# Substitutions in a minibinder against a cation:proton antiporter regulatory subunit

Target, a Halobacteriales cation:proton antiporter regulatory subunit or one domain of it: MTVYETELPGVGRKYELELDDDRLVVVVHHDGDRDVYRRAPDAGERPPNSGGRSSTAGETTHLFCLRDEQARKLGAVLEGAYFQPVALDSVEVPVGDALIEWYRLPADAPLAGGRLGDANVREATGATLLAVRRDGETHPSPDPDFELLAGDWVVALGARDEQKELKELVTGE

Starting 69-residue minibinder: HETERERLRREFRRLAEELKEEEDELREIYGDSPELENAKKIMKIIALAKVYIRYPGMSFREALDEVNQ

This is the structural model for those sequences.
């Protein structure tokens, strides 16, 4: 899938994503607002009977506008981010004096290929492992014999210092 | 006399009910799909963590088992 990116001087950046039948056009303004449009395919790009729906070729329809914060939340949801993304400004989920954080095991993760119990997460870091996500499936509180793989997402609860230690453990930093 | 497990379950149930509107929004976005079910699992885990932290003598596995009954 190709994302087409165009600078709009004085406005922001435009992104175009190909969907099955249409294009999704997103304008990210310099103030962080996003305008989202749906663009019908040009006359030569789609068979007339595709989808059974009649539309004007090349037509652009405004769908909605999102503030920066809303766009970040929608992006997190669309990415499968029912987990809270760690990269956003509202990234951490505060829980009393602790945080819920997400870490992806990189390709060279020290823990990849090992068993969860051997990592000894709680004893090594103080953090509590809540779940592991793999291939769109969530494994709440996995057993100690659960094998960790590169690309897995680890979801953990812990104080800020505990999360720092867990990040080092997961990423090898 | 209410046990810690009974109190945790009641508090979790209250929080989960407050998240009902968010579940409905997720269903509108994802439809009936594996992605929806995964999103609901994560919401449940986050909600449980918010309650669980007040019960330091209970493991997260124990708390999860309690609310999954």
């Amino acid at each position: 899938m190709t994302v087409y990116e165009t600078e709009l001087p004085g406005v922001g950046r435009k992104y175009e994503l190909e969907l099955d039948d249409d294009r999704l056009v997103v304008v990210v303004h310099h103030d962080g607002d996003r305008d989202v449009y749906r663009r019908a395919p040009d006359a030569g790009e789609r068979p007339p009977n595709s989808g059974g729906r009649s539309s004007t070729a090349g037509e652009t329809t405004h769908l909605f506008c999102l503030r920066d914060e809303q766009a970040r939340k929608l992006g997190a949801v669309l990415e499968g981010a029912y987990f809270q993304p760690v990269a956003l400004d509202s990234v951490e989920v505060p829980v009393g004096d602790a945080l819920i954080e997400w870490y992806r095991l990189p390709a060279d993760a020290p823990l990849a290929g090992g068993r969860l119990g051997d990592a000894n997460v709680r004893e090594a870091t103080g953090a509590t492992l809540l779940a592991v996500r793999r291939d769109g499936e969530t494994h709440p509180s996995p057993d100690p014999d659960f094998e960790l793989l590169a690309g897995d997402w680890v979801v953990a609860l812990g104080a800020r210092d505990e999360q720092k230690e867990l990040k080092e453990l997961v990423t090898g930093e | 006399h209410e046990t810690e497990r009974e109190r945790l379950r009641r508090e979790f149930r209250r929080l989960a009910e407050e998240l009902k509107e968010e579940e409905d929004e997720l269903r509108e976005i994802y439809g009936d799909s594996p992605e929806l079910e995964n999103a609901k699992k994560i919401m449940k885990i986050i909600a449980l963590a918010k309650v669980y932290i007040r019960y330091p003598g209970m493991s997260f596995r124990e708390a999860l088992d309690e609310v999954n009954q």

Binder helix 2 lay across the target's strands, meeting hydrophobic V95, I100, W102, L130, P140 and L157 and polar T138. Helix 3 extended the interface toward target S141 and D143. All structures and outcomes here are model predictions, untested by experiment.

Substitutions always refer to the binder. The starting design served as the first lead.

## A39F + M58K

A39 grazed target Y82, and loop residue M58 had no stable contact. Carrying both substitutions, the binder was predicted to bind far worse than the start. It had no reliable pose to explain why.

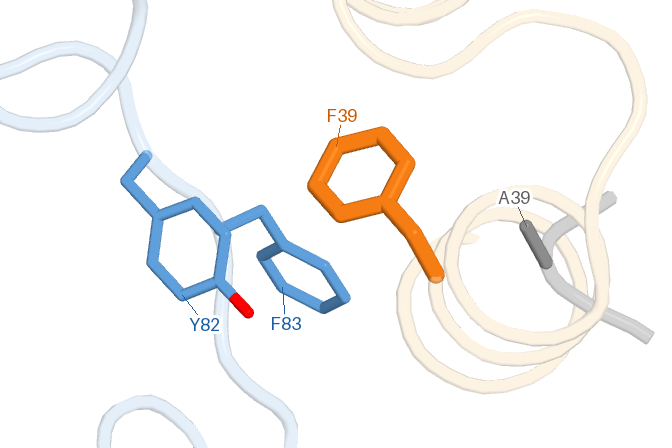
A39F near target Y82 and F83, with the old side chain gray, the new one orange and target residues blue. The close-ups each come from a single predicted structure, whose polar contacts are dashed; a bond that most other predictions lack is treated as absent in the text.

## N38D + A39F + L64F

N38 touched target G136 and E137 and hydrogen-bonded to T138. A39 grazed target Y82, and L64 met P140. The predicted verdict was greatly improved binding, making this the current lead.

D38 kept the hydrogen bonds and added a salt bridge to target R133. F39 packed against target Y82, F83 and P85, while F64 covered P140 and S141. Charge pairing and broader aromatic packing plausibly helped, though their shares are unknown. F39's presence here casts suspicion on M58K in the previous design.

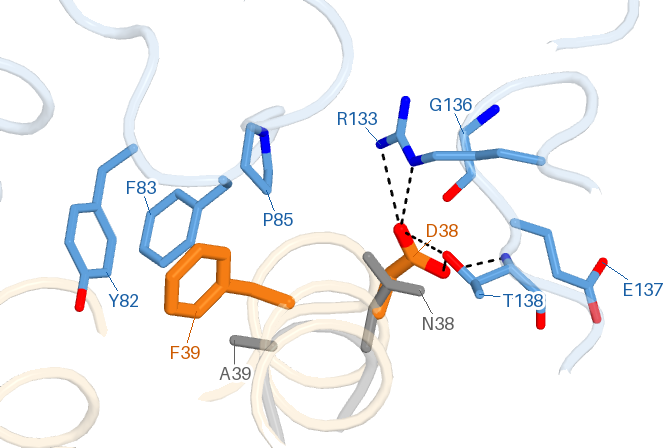
N38D + A39F with target Y82, F83, P85, R133 and T138.

## E23I + I42M

E23 had no lasting contact, and I42 rested on target T138. This design was judged a probable better binder and became the current lead, keeping the earlier gains in sequence.

I23 remained out of contact, but M42 reached target W102 and V155 as well as T138. Methionine's longer, flexible chain probably filled that hydrophobic patch better, although it was not tried alone. Peripheral contacts from binder E22, L26 and Y52 lapsed.

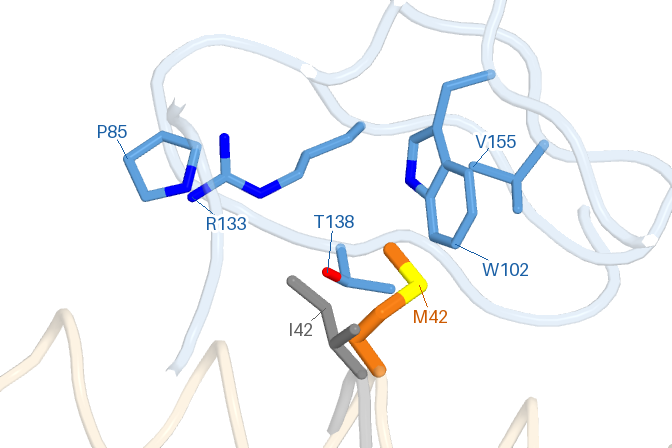
I42M with target W102, T138 and V155.

## E22N + L26A + Y52W

E22 had no stable partner, L26 touched target A81, and Y52 lay against T128 and L157. The predicted outcome was a loss of binding relative to the current lead.

N22 met target Y82, W52 kept the tyrosine's partners, and A26 lost contact. Binder D38 also stopped packing against target T138. Removing the leucine or enlarging the ring may have unsettled the fit, despite new contacts elsewhere.

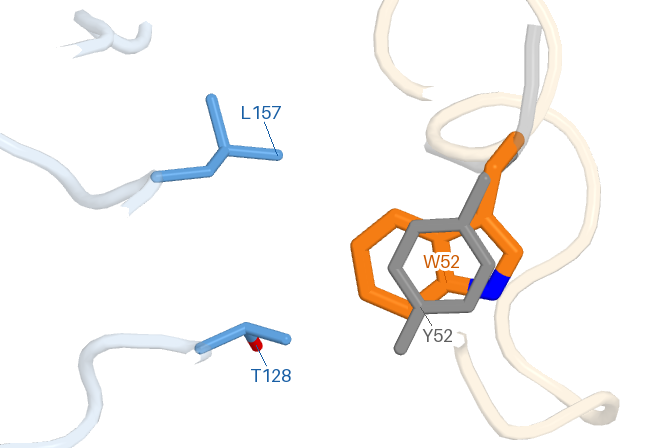
Y52W with target T128 and L157, the old binder superposed on the new pose.

## E22N + R61K

E22 lacked a steady contact, while R61 formed a salt bridge with target D143. With these substitutions, the binder was expected to bind much like the current lead, which was retained.

K61 preserved the bridge, suggesting that either positive side chain served. N22 found no partner, and its apparent harmlessness points to L26A or Y52W for the preceding loss.

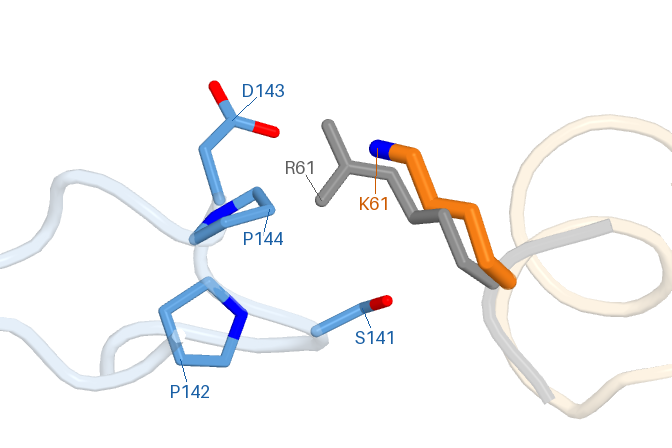
R61K with target S141, P142, D143 and P144.

## L36K + I46W + K50A

L36 made no stable contact, I46 sat on target I100 and W102, and K50 lay against V95. Modelled binding worsened sharply, and no dependable pose emerged. Tryptophan may have crowded the isoleucine's site, while alanine would offer V95 little cover.

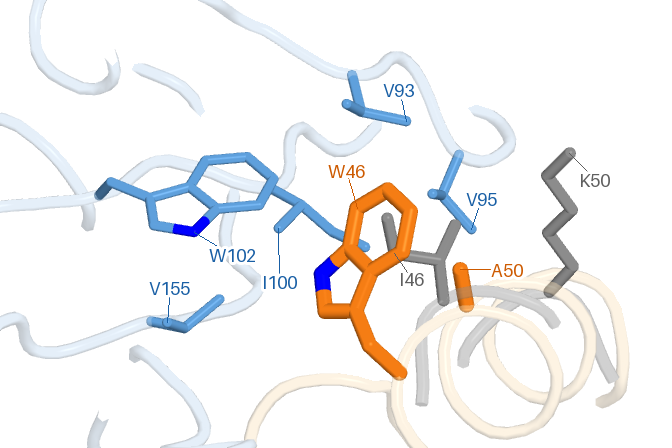
I46W + K50A with target V95, I100 and W102, overlaid on the earlier pose.

## Y30P + I45D

Y30 touched target K73, and I45 packed against L130 and P140. The design came out as a probably much weaker binder, with its placement uncertain. Proline could have disrupted helix 1, and aspartate would put a charge against a nonpolar surface.

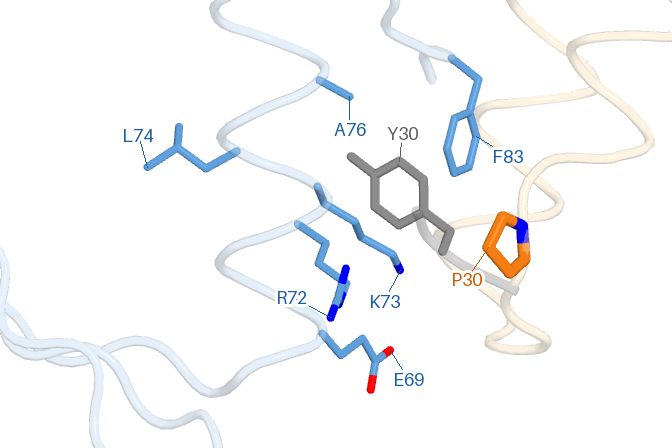
Y30P with target R72, K73 and A76, overlaid on the earlier pose.

## E35G + I46P + K50R

E35 had no persistent contact, I46 met target I100 and W102, and K50 met V95. The computed result was a large loss of binding, without a trustworthy pose. Glycine and proline both tend to destabilize helices, so helix 2 may have suffered. K50R could not be judged separately.

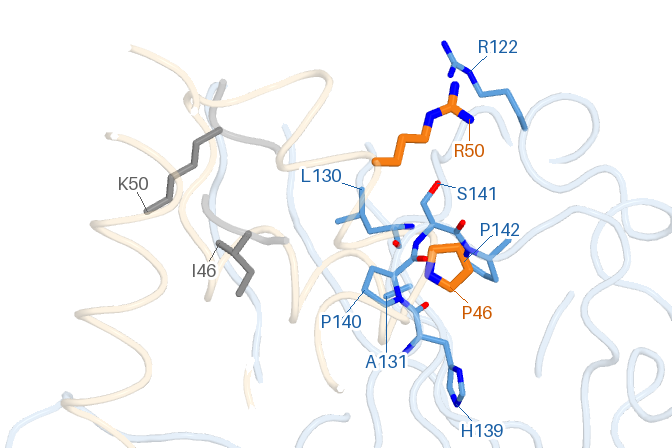
I46P + K50R overlaid on the earlier pose, with target R122, L130 and P140 drawn.

## L36E + F60L

L36 had no regular partner, whereas F60 covered target T128, L130 and S141. Carrying this pair, the binder was predicted to bind far worse than the current lead and could not be placed reliably. Leucine may not replace the ring's broad face, though L36E could also have contributed.

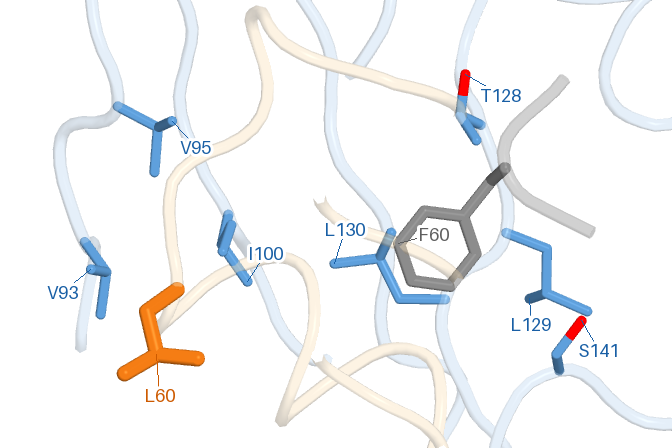
F60L with target T128, L130 and S141, overlaid on the earlier pose.

## F39L + F60E

In the current lead, F39 touched target F83, and F60 spanned T128, L130 and S141. The modelled verdict was much worse binding, with no credible pose. Both rings were gone, and glutamate probably suited the surface around target L130 poorly.

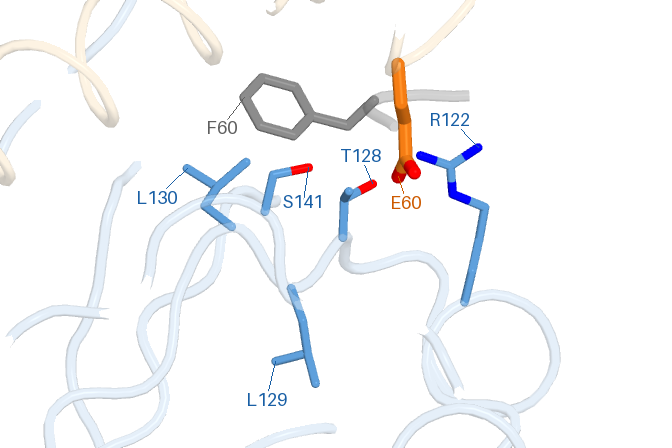
F60E with target R122, T128, L130 and S141.

## I29R + I45N

I29 packed against target R72 and made a backbone hydrogen bond to it. I45 rested on target L130 and P140. This was probably a far poorer binder, and its pose was unresolved. Arginine might repel target R72, while asparagine, though uncharged, would still bring polarity to a hydrophobic contact.

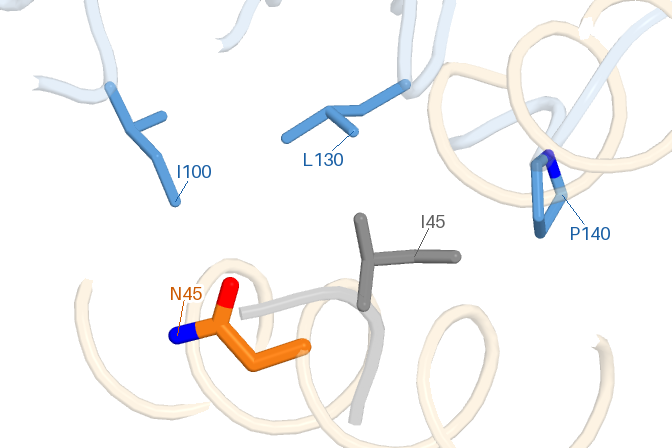
I45N with target I100, L130 and P140, overlaid on the earlier pose.

## I45S + Y52F + Y55P

I45 contacted target L130 and P140, Y52 contacted T128 and L157, and loop residue Y55 had no stable partner. The predicted outcome was a steep drop in binding, with no reliable placement. Like aspartate and asparagine, serine probably could not replace I45's hydrophobic packing, although each came with other substitutions.

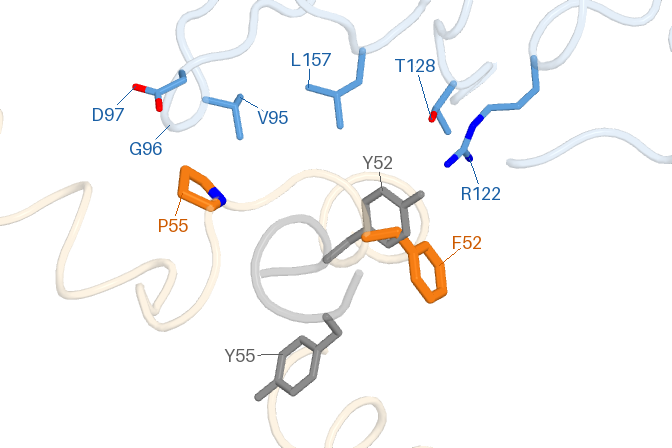
Y52F + Y55P with target V95, R122, T128 and L157, overlaid on the earlier pose.

## M42I + A47L + Y52E

M42 reached target W102, T138 and V155, A47 had no steady contact, and Y52 met T128 and L157. With all three replaced, the binder was expected to bind far worse, and its pose was uncertain. Isoleucine had been workable at 42 earlier, so losing the ring beside target L157 or crowding at 47 probably added to the cost.

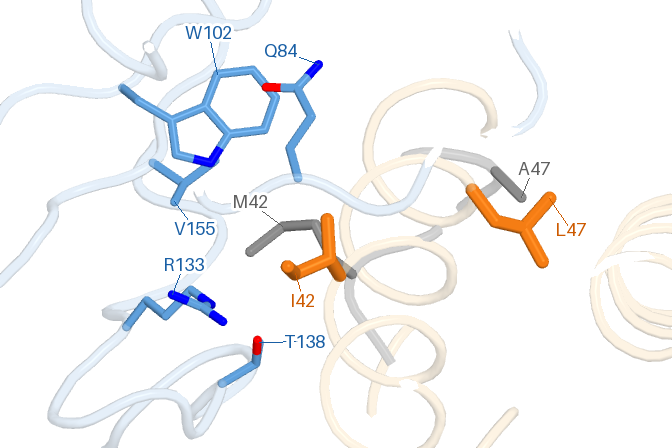
M42I + A47L with target W102, T138 and V155, overlaid on the earlier pose.

## F39V + K41L

F39 lay against target F83, and K41 against T138. Predicted binding worsened relative to the current lead.

L41 touched target T138 and P140, but V39 had no stable contact. The binder shifted, with M42 leaving target V155 and F60 leaving T128. Valine was probably too short to hold the F83 edge.

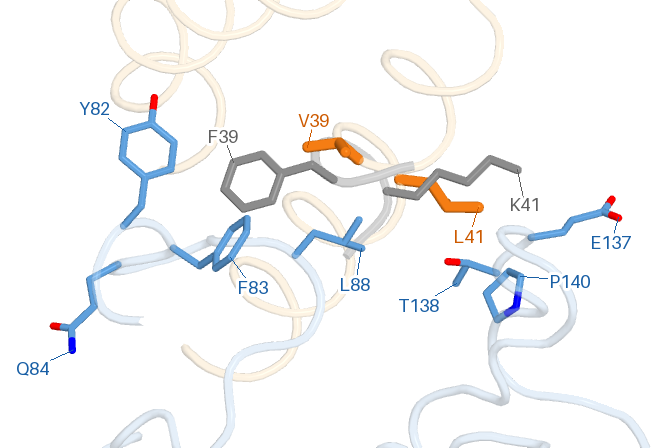
F39V + K41L with target F83, T138 and P140.

## D38E + F39E + F64W

D38 bridged to target R133 and hydrogen-bonded to T138. F39 met target F83, and F64 met P140 and S141. The design was assessed as a probable weaker binder.

In a shifted pose, E39 took over the R133 bridge, E38 kept only the hydrogen bond to the T138 backbone, and W64 touched only P140. Binder M42 lost target W102 and V155. Relocating the salt bridge apparently did not compensate for the lost packing.

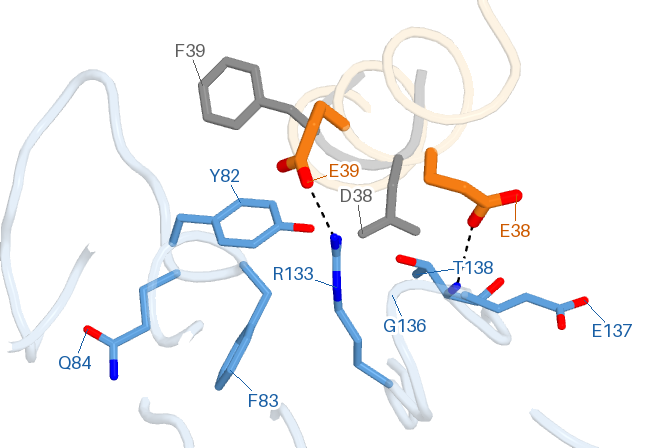
D38E + F39E with target F83, R133, E137 and T138.

## F39L + F60M

F39 touched target F83, and F60 touched T128, L130 and S141. The computed outcome was a large loss of binding, with no dependable pose. Hydrophobicity alone seemed insufficient to replace both rings, though neither substitution was isolated.

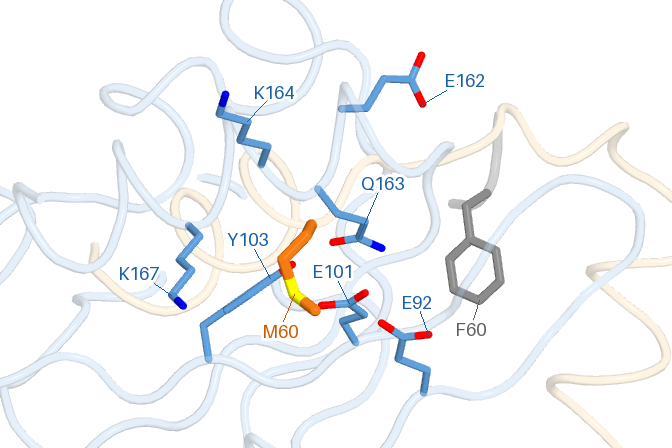
F60M overlaid on the earlier pose, with target E92, E101, Y103 and K164 drawn.

## D38G + F39Y

D38 engaged target R133, E137 and T138, while F39 met F83. Carrying these substitutions, the binder was predicted to bind far worse than the current lead.

Y39 still packed against target F83 and added L88, but G38 only brushed R133, G136 and T138. Binder M42 also lost T138. With the aromatic contact preserved, removal of aspartate's salt bridge and hydrogen bonds was the likelier cause.

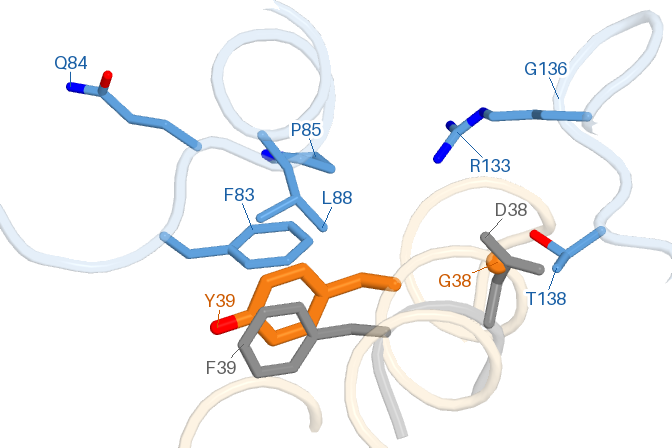
D38G + F39Y with target F83, L88, R133 and T138.

## What the target wants from a binder

The best design carried E23I + N38D + A39F + I42M + L64F. It had a confidently modelled interface and was predicted to bind far better than the start.

Final sequence: HETERERLRREFRRLAEELKEEIDELREIYGDSPELEDFKKMMKIIALAKVYIRYPGMSFREAFDEVNQ

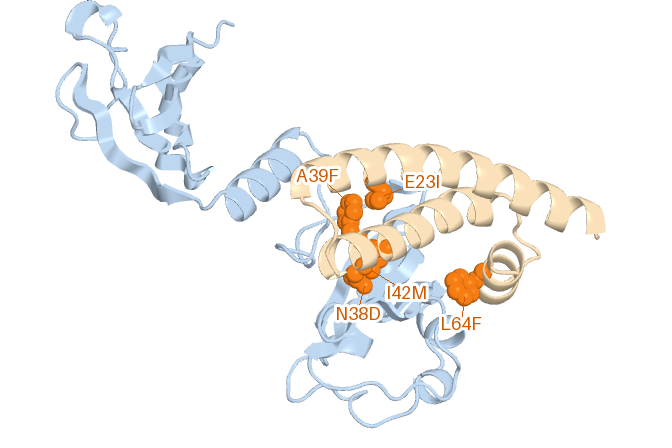
The final complex, with the target pale blue, the binder pale orange and side chains differing from the start as orange spheres.

The predictions favored a hydrophobic face on helix 2: M42 reaching target W102 and V155, I45 on L130 and P140, and I46 on I100 and W102. Aromatic binder residues bordered it, with F39 on target F83, Y52 on T128 and L157, F60 on T128 and L130, and F64 on P140 and S141. Binder K50 and I53 covered target V95.

The favored polar anchors were a short acidic side chain at 38, engaging target R133 and T138, and arginine or lysine at 61, facing D143.

The predictions argued against polar residues at 45, tryptophan at 46, removing the rings at 39, 52 or 60, and placing glycine or proline in the helices. Because substitutions always came in groups, these preferences remain inferences.